The starting design is a 121-residue nanobody that sits against a phage tail termination protein from Rahnella, using framework residues as well as all three CDRs. Nothing here rests on binding measurements: every structure and every effect is a prediction.

Target sequence: MTPSMHERFKQWITESGLIAGYKLQMYQWRQLTADKGTQRYAVIQPNGGTPVRNDLGSEFYILLMIVAGQNDVEQPALDAQAIINFTQANPFDDCLGYIENMDATPTPVFTEENRMVLRLQFRIVYGE

Starting nanobody, numbered sequentially rather than by an antibody scheme: QVQLQESGGGLVQAGGSLRLSCTYSGQTSSIEIMGWFRQAPGKERETVATIFFSNGLTQYADAVKGRFTISRDNAKDTVYLEMNSLKPEDTAVYYCASLSRGSPSSFETNWGQGTQVTVSS

Modelled complex:
Amino acid sequence: MTPSMHERFKQWITESGLIAGYKLQMYQWRQLTADKGTQRYAVIQPNGGTPVRNDLGSEFYILLMIVAGQNDVEQPALDAQAIINFTQANPFDDCLGYIENMDATPTPVFTEENRMVLRLQFRIVYGE
Amino acid sequence: QVQLQESGGGLVQAGGSLRLSCTYSGQTSSIEIMGWFRQAPGKERETVATIFFSNGLTQYADAVKGRFTISRDNAKDTVYLEMNSLKPEDTAVYYCASLSRGSPSSFETNWGQGTQVTVSS
Repeated sequence: MTPSMHERFKQWITESGLIAGYKLQMYQWRQLTADKGTQRYAVIQPNGGTPVRNDLGSEFYILLMIVAGQNDVEQPALDAQAIINFTQANPFDDCLGYIENMDATPTPVFTEENRMVLRLQFRIVYGE
Repeated sequence: QVQLQESGGGLVQAGGSLRLSCTYSGQTSSIEIMGWFRQAPGKERETVATIFFSNGLTQYADAVKGRFTISRDNAKDTVYLEMNSLKPEDTAVYYCASLSRGSPSSFETNWGQGTQVTVSS
């Protein structure tokens, strides 16, 4: 059985060690009940893609949302840049295929509770 | 398996040009993408350029756009990197790599040994 693209990306980013201090979530951000405002989250979302056939194989787009704690800006911004740098250094992966980050520097947005959110978009090409 | 061999590196003056070659052999029909990467002393490896075998689509790092060109010659089983207007910051070991289909659901990444490019001011 072939894991879904979201599971392959989850595995790839987890093995990088770059989100170790983050609560990993799939599809949508959900603030944990125990989170008093300091928990950081990494949320993996499908972000479109072409169906099975194109000239490059299957293309999928993944959005990784980095959700910082309240008033927590500097370290999550550094972590997001580290993920971009890791992608640039490691675009070929035996399990994931080809991966590239689509934005060089994400533009932050903030929640009502003043959590910084950084959106990292990835384009992934793999064989079926 | 795919085997890769780089050549064409050397010492060149700033503003000069070089062409790197990467000859691929073995199960070459399984190659989906090839690329050139570089690693300068004390820095992490970075992508320079990629080429998709199915449609010839290319991608370049911002630092080399307009100066470098990746191309493929199917008759010679070779991918090239034409490097023009070279700058001292282009000094690095340049690696060729391939992404090949290993099985229906997996890939195989292969790397060359690298070739040194040194750009003097």

The target's Phe92 is surrounded by the binder's Ile33, Phe37, Ala97, Leu99 and Thr109. From CDR2, Phe52 covers target Leu56, Tyr98 and Val125, while Phe107 of CDR3 pairs its backbone with that of target Asp94. Framework residues Arg45 and Thr47 hydrogen-bond to the backbone of a target helix, at Ala89 and Gln88 respectively.

## Round 1: E32F+E108R

Binder Glu32, in CDR1, has no lasting contact, and Glu108, in CDR3, only grazes target Asp94. Replacing them with phenylalanine and arginine is expected to enhance affinity, and both substitutions are carried forward. Phe32 now rests on target Gly127, while Arg108 remains marginal. Added packing or reduced negative charge near Asp94 could be responsible, but the effects cannot be separated.

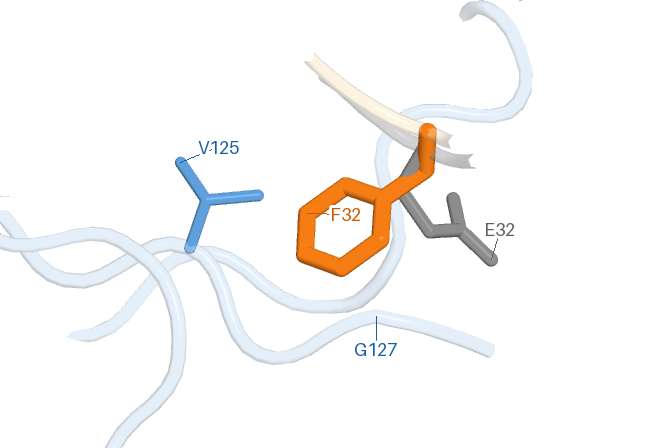
E32F beside target Val125 and Gly127, with the old side chain gray, the new one orange and target residues blue. These views use one predicted model apiece and draw its polar contacts as dashes; the description keeps to bonds found in a majority of the models.

## Round 2: F32Y+G35R+A97V

In the binder, Phe32 lies against target Gly127, Gly35 of CDR1 skims target Phe92, and Ala97 of CDR3 packs against that same residue. The variant greatly underperforms the best design so far in silico and is dropped. It cannot be placed reliably on the target. Crowding around Phe92, particularly by arginine, is a plausible cause.

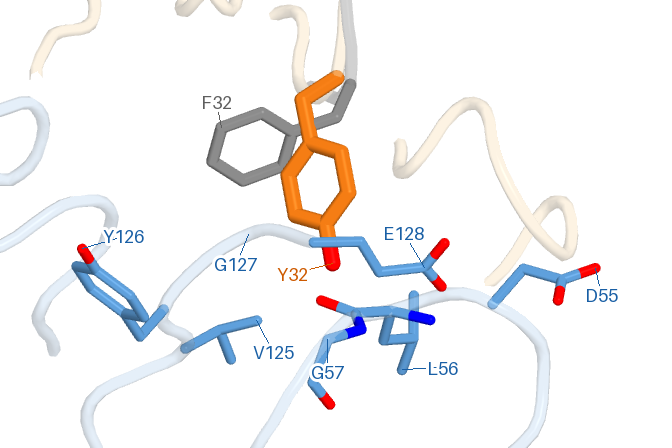
F32Y overlaid on the earlier design's pose, near target Asp55, Leu56, Val125 and Gly127.

## Round 3: I33E+L99Y

Binder Ile33 and Leu99 both contact target Phe92 and Tyr98, and the leucine also reaches Gly97. This pair of substitutions is predicted to destabilize the complex severely and is not kept. No dependable binding mode emerges. A charge and a bulky ring may each fit poorly in this largely nonpolar cluster.

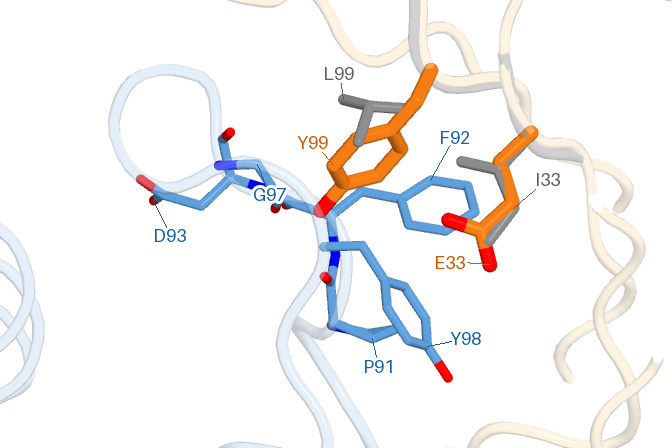
L99Y and I33E overlaid on the earlier design's pose, near target Phe92, Gly97 and Tyr98.

## Round 4: G35I

Isoleucine replaces binder Gly35, which only brushes target Phe92. The modelled interaction gets far weaker, so glycine stays. This substitution alone leaves the nanobody without a convincing placement, suggesting that glycine matters for the space it leaves beside the target's ring.

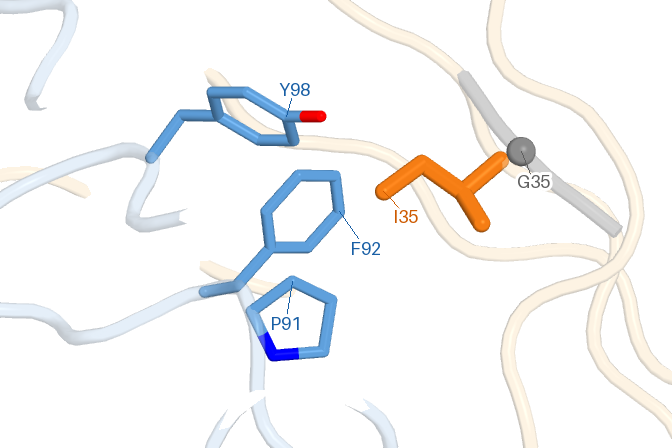
G35I with target Pro91, Phe92 and Tyr98.

## Round 5: A97V+L99T

Both CDR3 residues meet target Phe92, with Leu99 extending to target Gly97 and Tyr98. Together the substitutions are expected to reduce affinity sharply, and they are discarded. The binding geometry becomes uncertain. Valine might crowd Phe92, or the shorter, more polar threonine might leave it poorly covered.

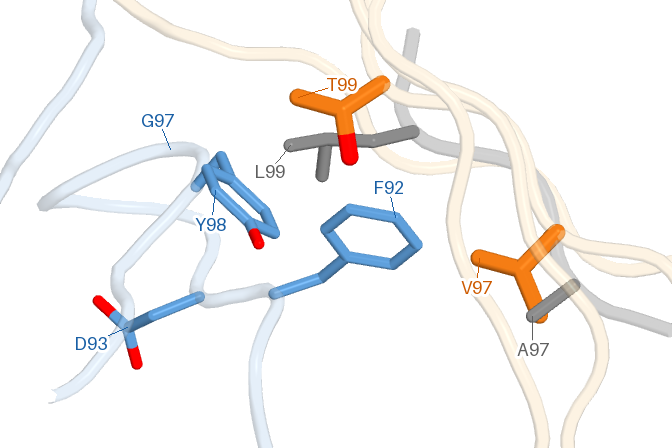
L99T and A97V with target Phe92, Asp93, Gly97 and Tyr98.

## Round 6: F32Q+F107I

Binder Phe32 touches target Gly127, while Phe107 bonds to the backbone of target Asp94 and lies across Asp94, Leu96, Gly97 and Tyr126. In silico, the variant underperforms by a wide margin, and both phenylalanines remain. No reliable pose is found. Isoleucine may be unable to fill the ring's broad site, though the glutamine could also contribute.

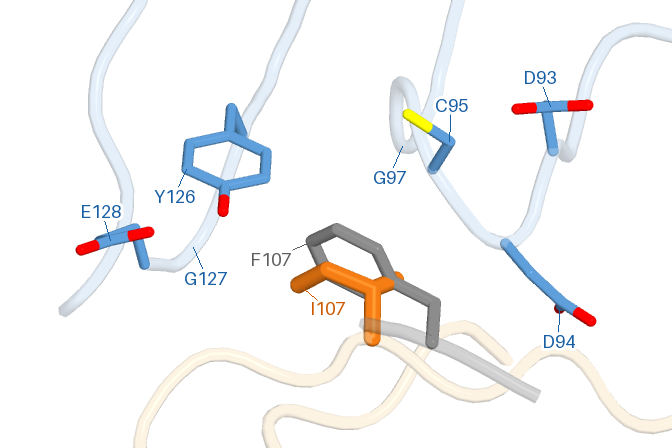
F107I among target residues including Asp94, Gly97 and Tyr126.

## Round 7: L57E

Leu57 of CDR2 makes only glancing contact with target Leu56. Glutamate here is predicted to stabilize the complex and joins the best design so far. It forms a salt bridge with target Arg123. That pairing apparently outweighs both the nearby like charge of target Glu59 and the loss of a backbone hydrogen bond from binder Pro104 to target Tyr126.

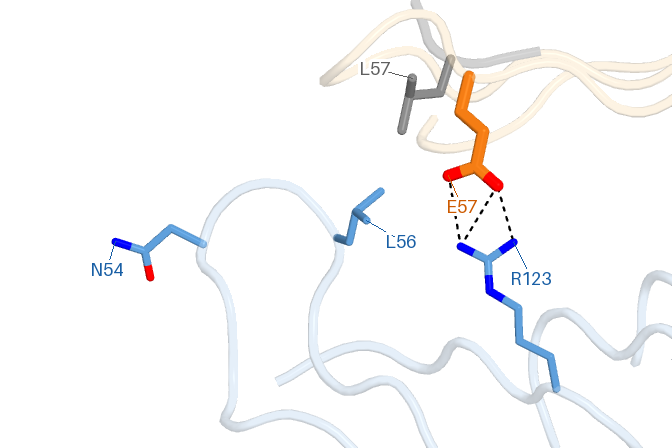
L57E with target Asn54, Leu56 and Arg123.

## Round 8: F32G+G35T

At this stage binder Phe32 lightly touches target Val125, and Gly35 still borders target Phe92. With glycine and threonine in their places, the modelled interaction gets much weaker, and neither is retained. Gly32 has no steady contact and Thr35 merely grazes Phe92. Elsewhere, binder Thr50 shifts from target Phe92 to Tyr98, Ser54 stops packing against target Asp55, and Thr109 loses a hydrogen bond to target Asp94. Bulk at position 35 may displace the interface, although removing the ring at 32 could matter too.

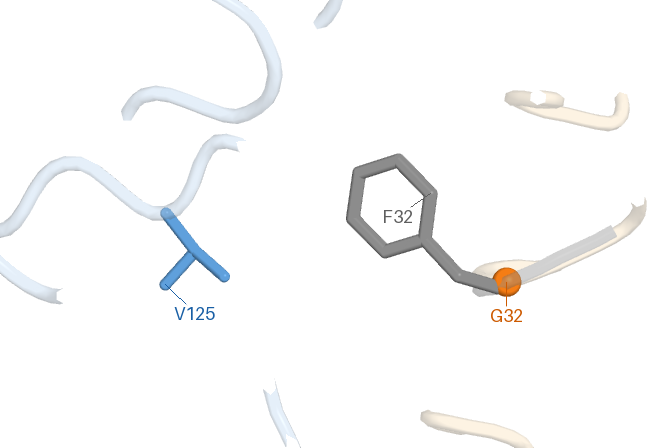
F32G beside target Val125.

## Round 9: S105K

Ser105 of CDR3 sits loosely near target Thr2, Arg8 and Cys95. Lysine is expected to leave affinity essentially unchanged and is not adopted. It does gain a salt bridge with target Glu128 and a backbone hydrogen bond to target Tyr126. The cost of ordering and desolvating a flexible side chain may cancel these gains.

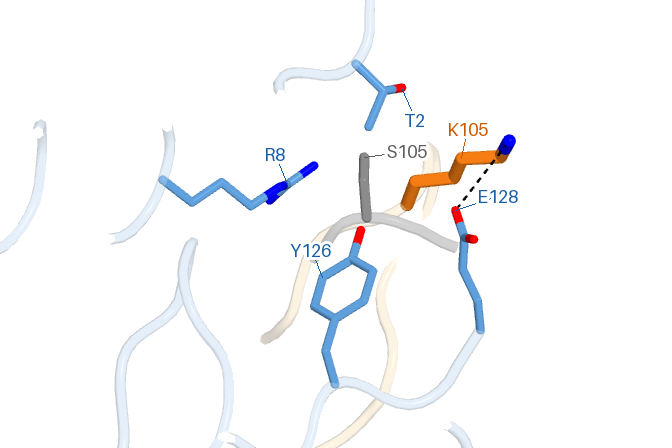
S105K with target Thr2, Arg8, Tyr126 and Glu128.

## Round 10: T109Y

Binder Thr109 leans on target Phe92 and hydrogen-bonds to target Asp94 through both backbone and side chain. The tyrosine variant underperforms in silico and is set aside. Tyr109 contacts target Phe92, Asp93 and Asp94 without those bonds, and binder Thr50 loses its packing against Phe92. The ring is probably too large to fit without disturbing its surroundings.

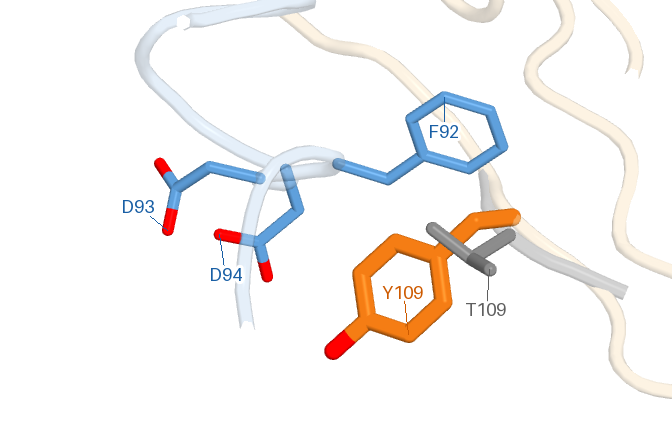
T109Y with target Phe92, Asp93 and Asp94.

## Round 11: T50S

Serine removes a methyl group from Thr50 of CDR2, which abuts target Phe92. The modelled interaction stays about as strong, and threonine is retained. Ser50 only skims target Tyr98, so this position's contact with Phe92 seems to contribute little by itself.

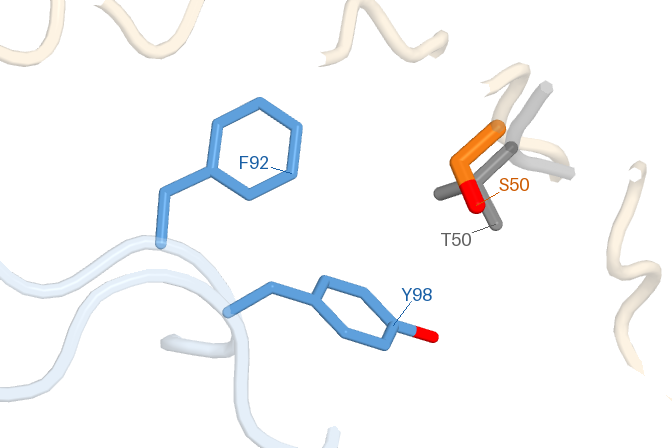
T50S with target Phe92 and Tyr98.

## Round 12: F52Y+R101S

Binder Phe52 covers target Leu56, Tyr98 and Val125, while Arg101 of CDR3 brushes target Asp55, Leu56, Gly57 and Gly127. A large destabilization of the complex is predicted, and the pair is rejected. Tyr52 keeps the same partners and Ser101 grazes only Gly127, but binder Glu57 loses its salt bridge with target Arg123, along with its proximity to target Glu59. The new hydroxyl may disturb that bridge, or the lost arginine may have complemented nearby acidic groups.

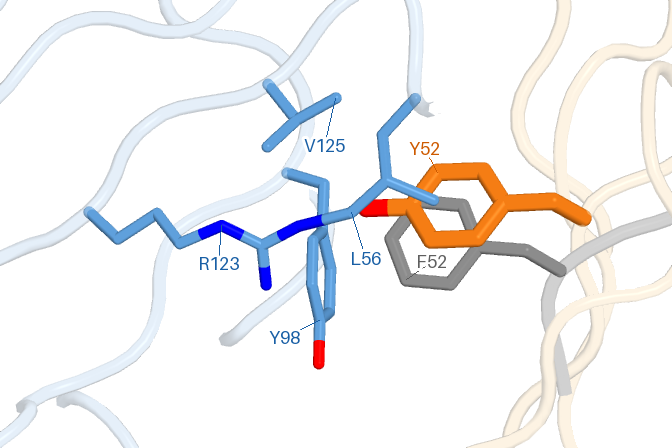
F52Y with target Leu56, Tyr98, Arg123 and Val125.

## Round 13: L99M

Methionine takes the place of binder Leu99, which lies against target Phe92, Gly97 and Tyr98. The two designs perform about equally in silico, so leucine stays. Met99 preserves these contacts, presumably because it is similarly sized and nonpolar.

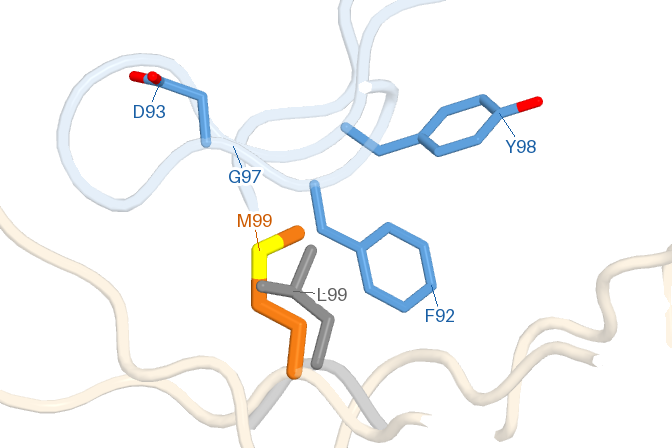
L99M with target Phe92, Asp93, Gly97 and Tyr98.

## Round 14: S105I

Binder Ser105, in faint contact with target Thr2, Arg8 and Cys95, becomes isoleucine. No appreciable change in affinity is expected, and the substitution is not kept. Ile105 packs against Thr2 and makes a backbone hydrogen bond to Arg8, but these contacts may be too peripheral to count for much.

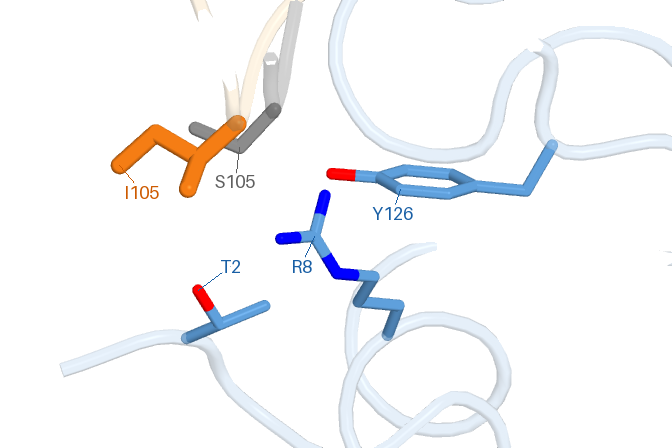
S105I with target Thr2, Arg8 and Tyr126.

## Round 15: P104S

Pro104 of CDR3 has no persistent target contact in the best design so far. Serine is predicted neither to stabilize nor to destabilize the complex, and proline remains. Ser104 is just as detached, and the loop appears not to depend on proline's rigidity.

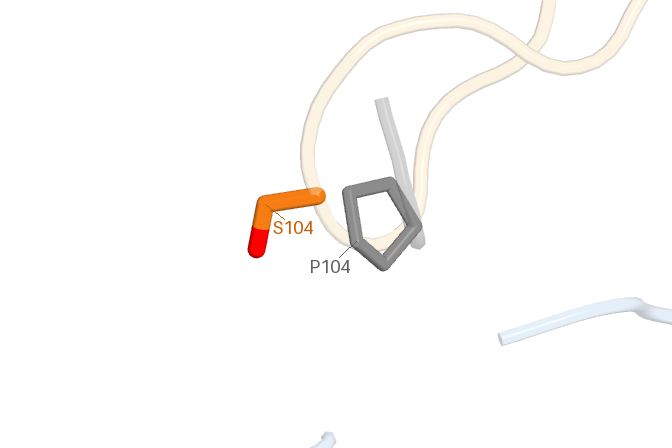
P104S, with no target residue close enough to be drawn.

## Round 16: S105T+S106R+T109A

In CDR3, Ser105 lies loosely by target Thr2, Arg8 and Cys95, Ser106 grazes target Asp94, and Thr109 contacts target Phe92 while hydrogen-bonding to Asp94. The variant outperforms the best design so far in silico, and all three substitutions are kept. Thr105 settles against Thr2, Arg106 lightly touches Asp94 and Cys95, and Ala109 only skims Phe92 and Asp94. In addition, binder Asn55 gains a hydrogen bond to target Asp55, and binder Glu57 is no longer close to target Glu59. Positive charge near the acidic loop or a small repositioning may explain the gain, but no single substitution can be credited.

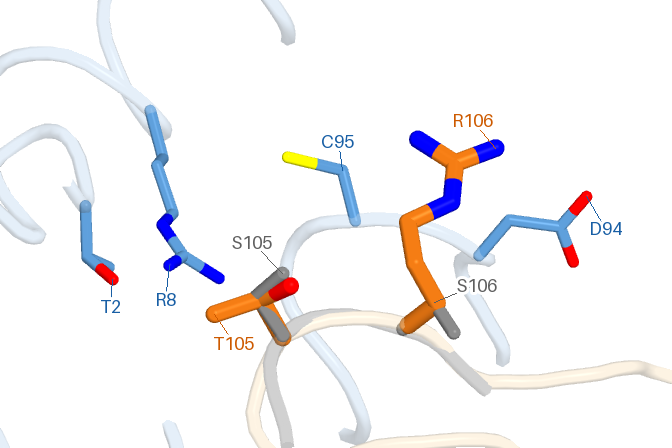
S105T and S106R with target Thr2, Arg8, Asp94 and Cys95.

## The final design and what the target favors

The best design overall carries E32F+L57E+S105T+S106R+E108R+T109A. It far outperforms the starting nanobody in silico, although its interface is predicted with only moderate confidence.

Final sequence: QVQLQESGGGLVQAGGSLRLSCTYSGQTSSIFIMGWFRQAPGKERETVATIFFSNGETQYADAVKGRFTISRDNAKDTVYLEMNSLKPEDTAVYYCASLSRGSPTRFRANWGQGTQVTVSS

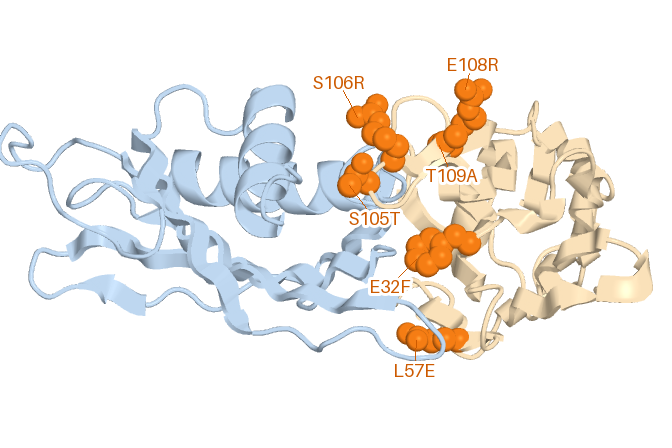
The whole final complex, with the target pale blue, the binder pale orange and side chains that differ from the start as orange spheres.

The predictions favor a close, nonpolar fit around target Phe92 and Tyr98, supplied by binder Ile33, Phe37, Ala97 and leucine or methionine at 99, with Gly35 leaving room. Binder Phe52 and Phe107 extend the packing toward target Val125 and Tyr126, and framework Arg45 and Thr47, never varied, bond to the target helix. Glutamate at binder position 57, facing target Arg123, is the only gain traced to a single substitution. Phenylalanine at binder position 32, threonine at 105, arginines at 106 and 108, and alanine at 109 are favored as parts of combinations. Positions 50, 104 and 105 tolerate the changes tried, though extra contacts at 105 alone bring no predicted benefit.

The models argue most directly against bulk at binder position 35 and a large ring at 109. Less directly, since these changes came in combination, they disfavor charged or polar groups at 33 and 99, enlarging Ala97, removing the ring of Phe32 or Phe107, and pairing tyrosine at 52 with the loss of Arg101.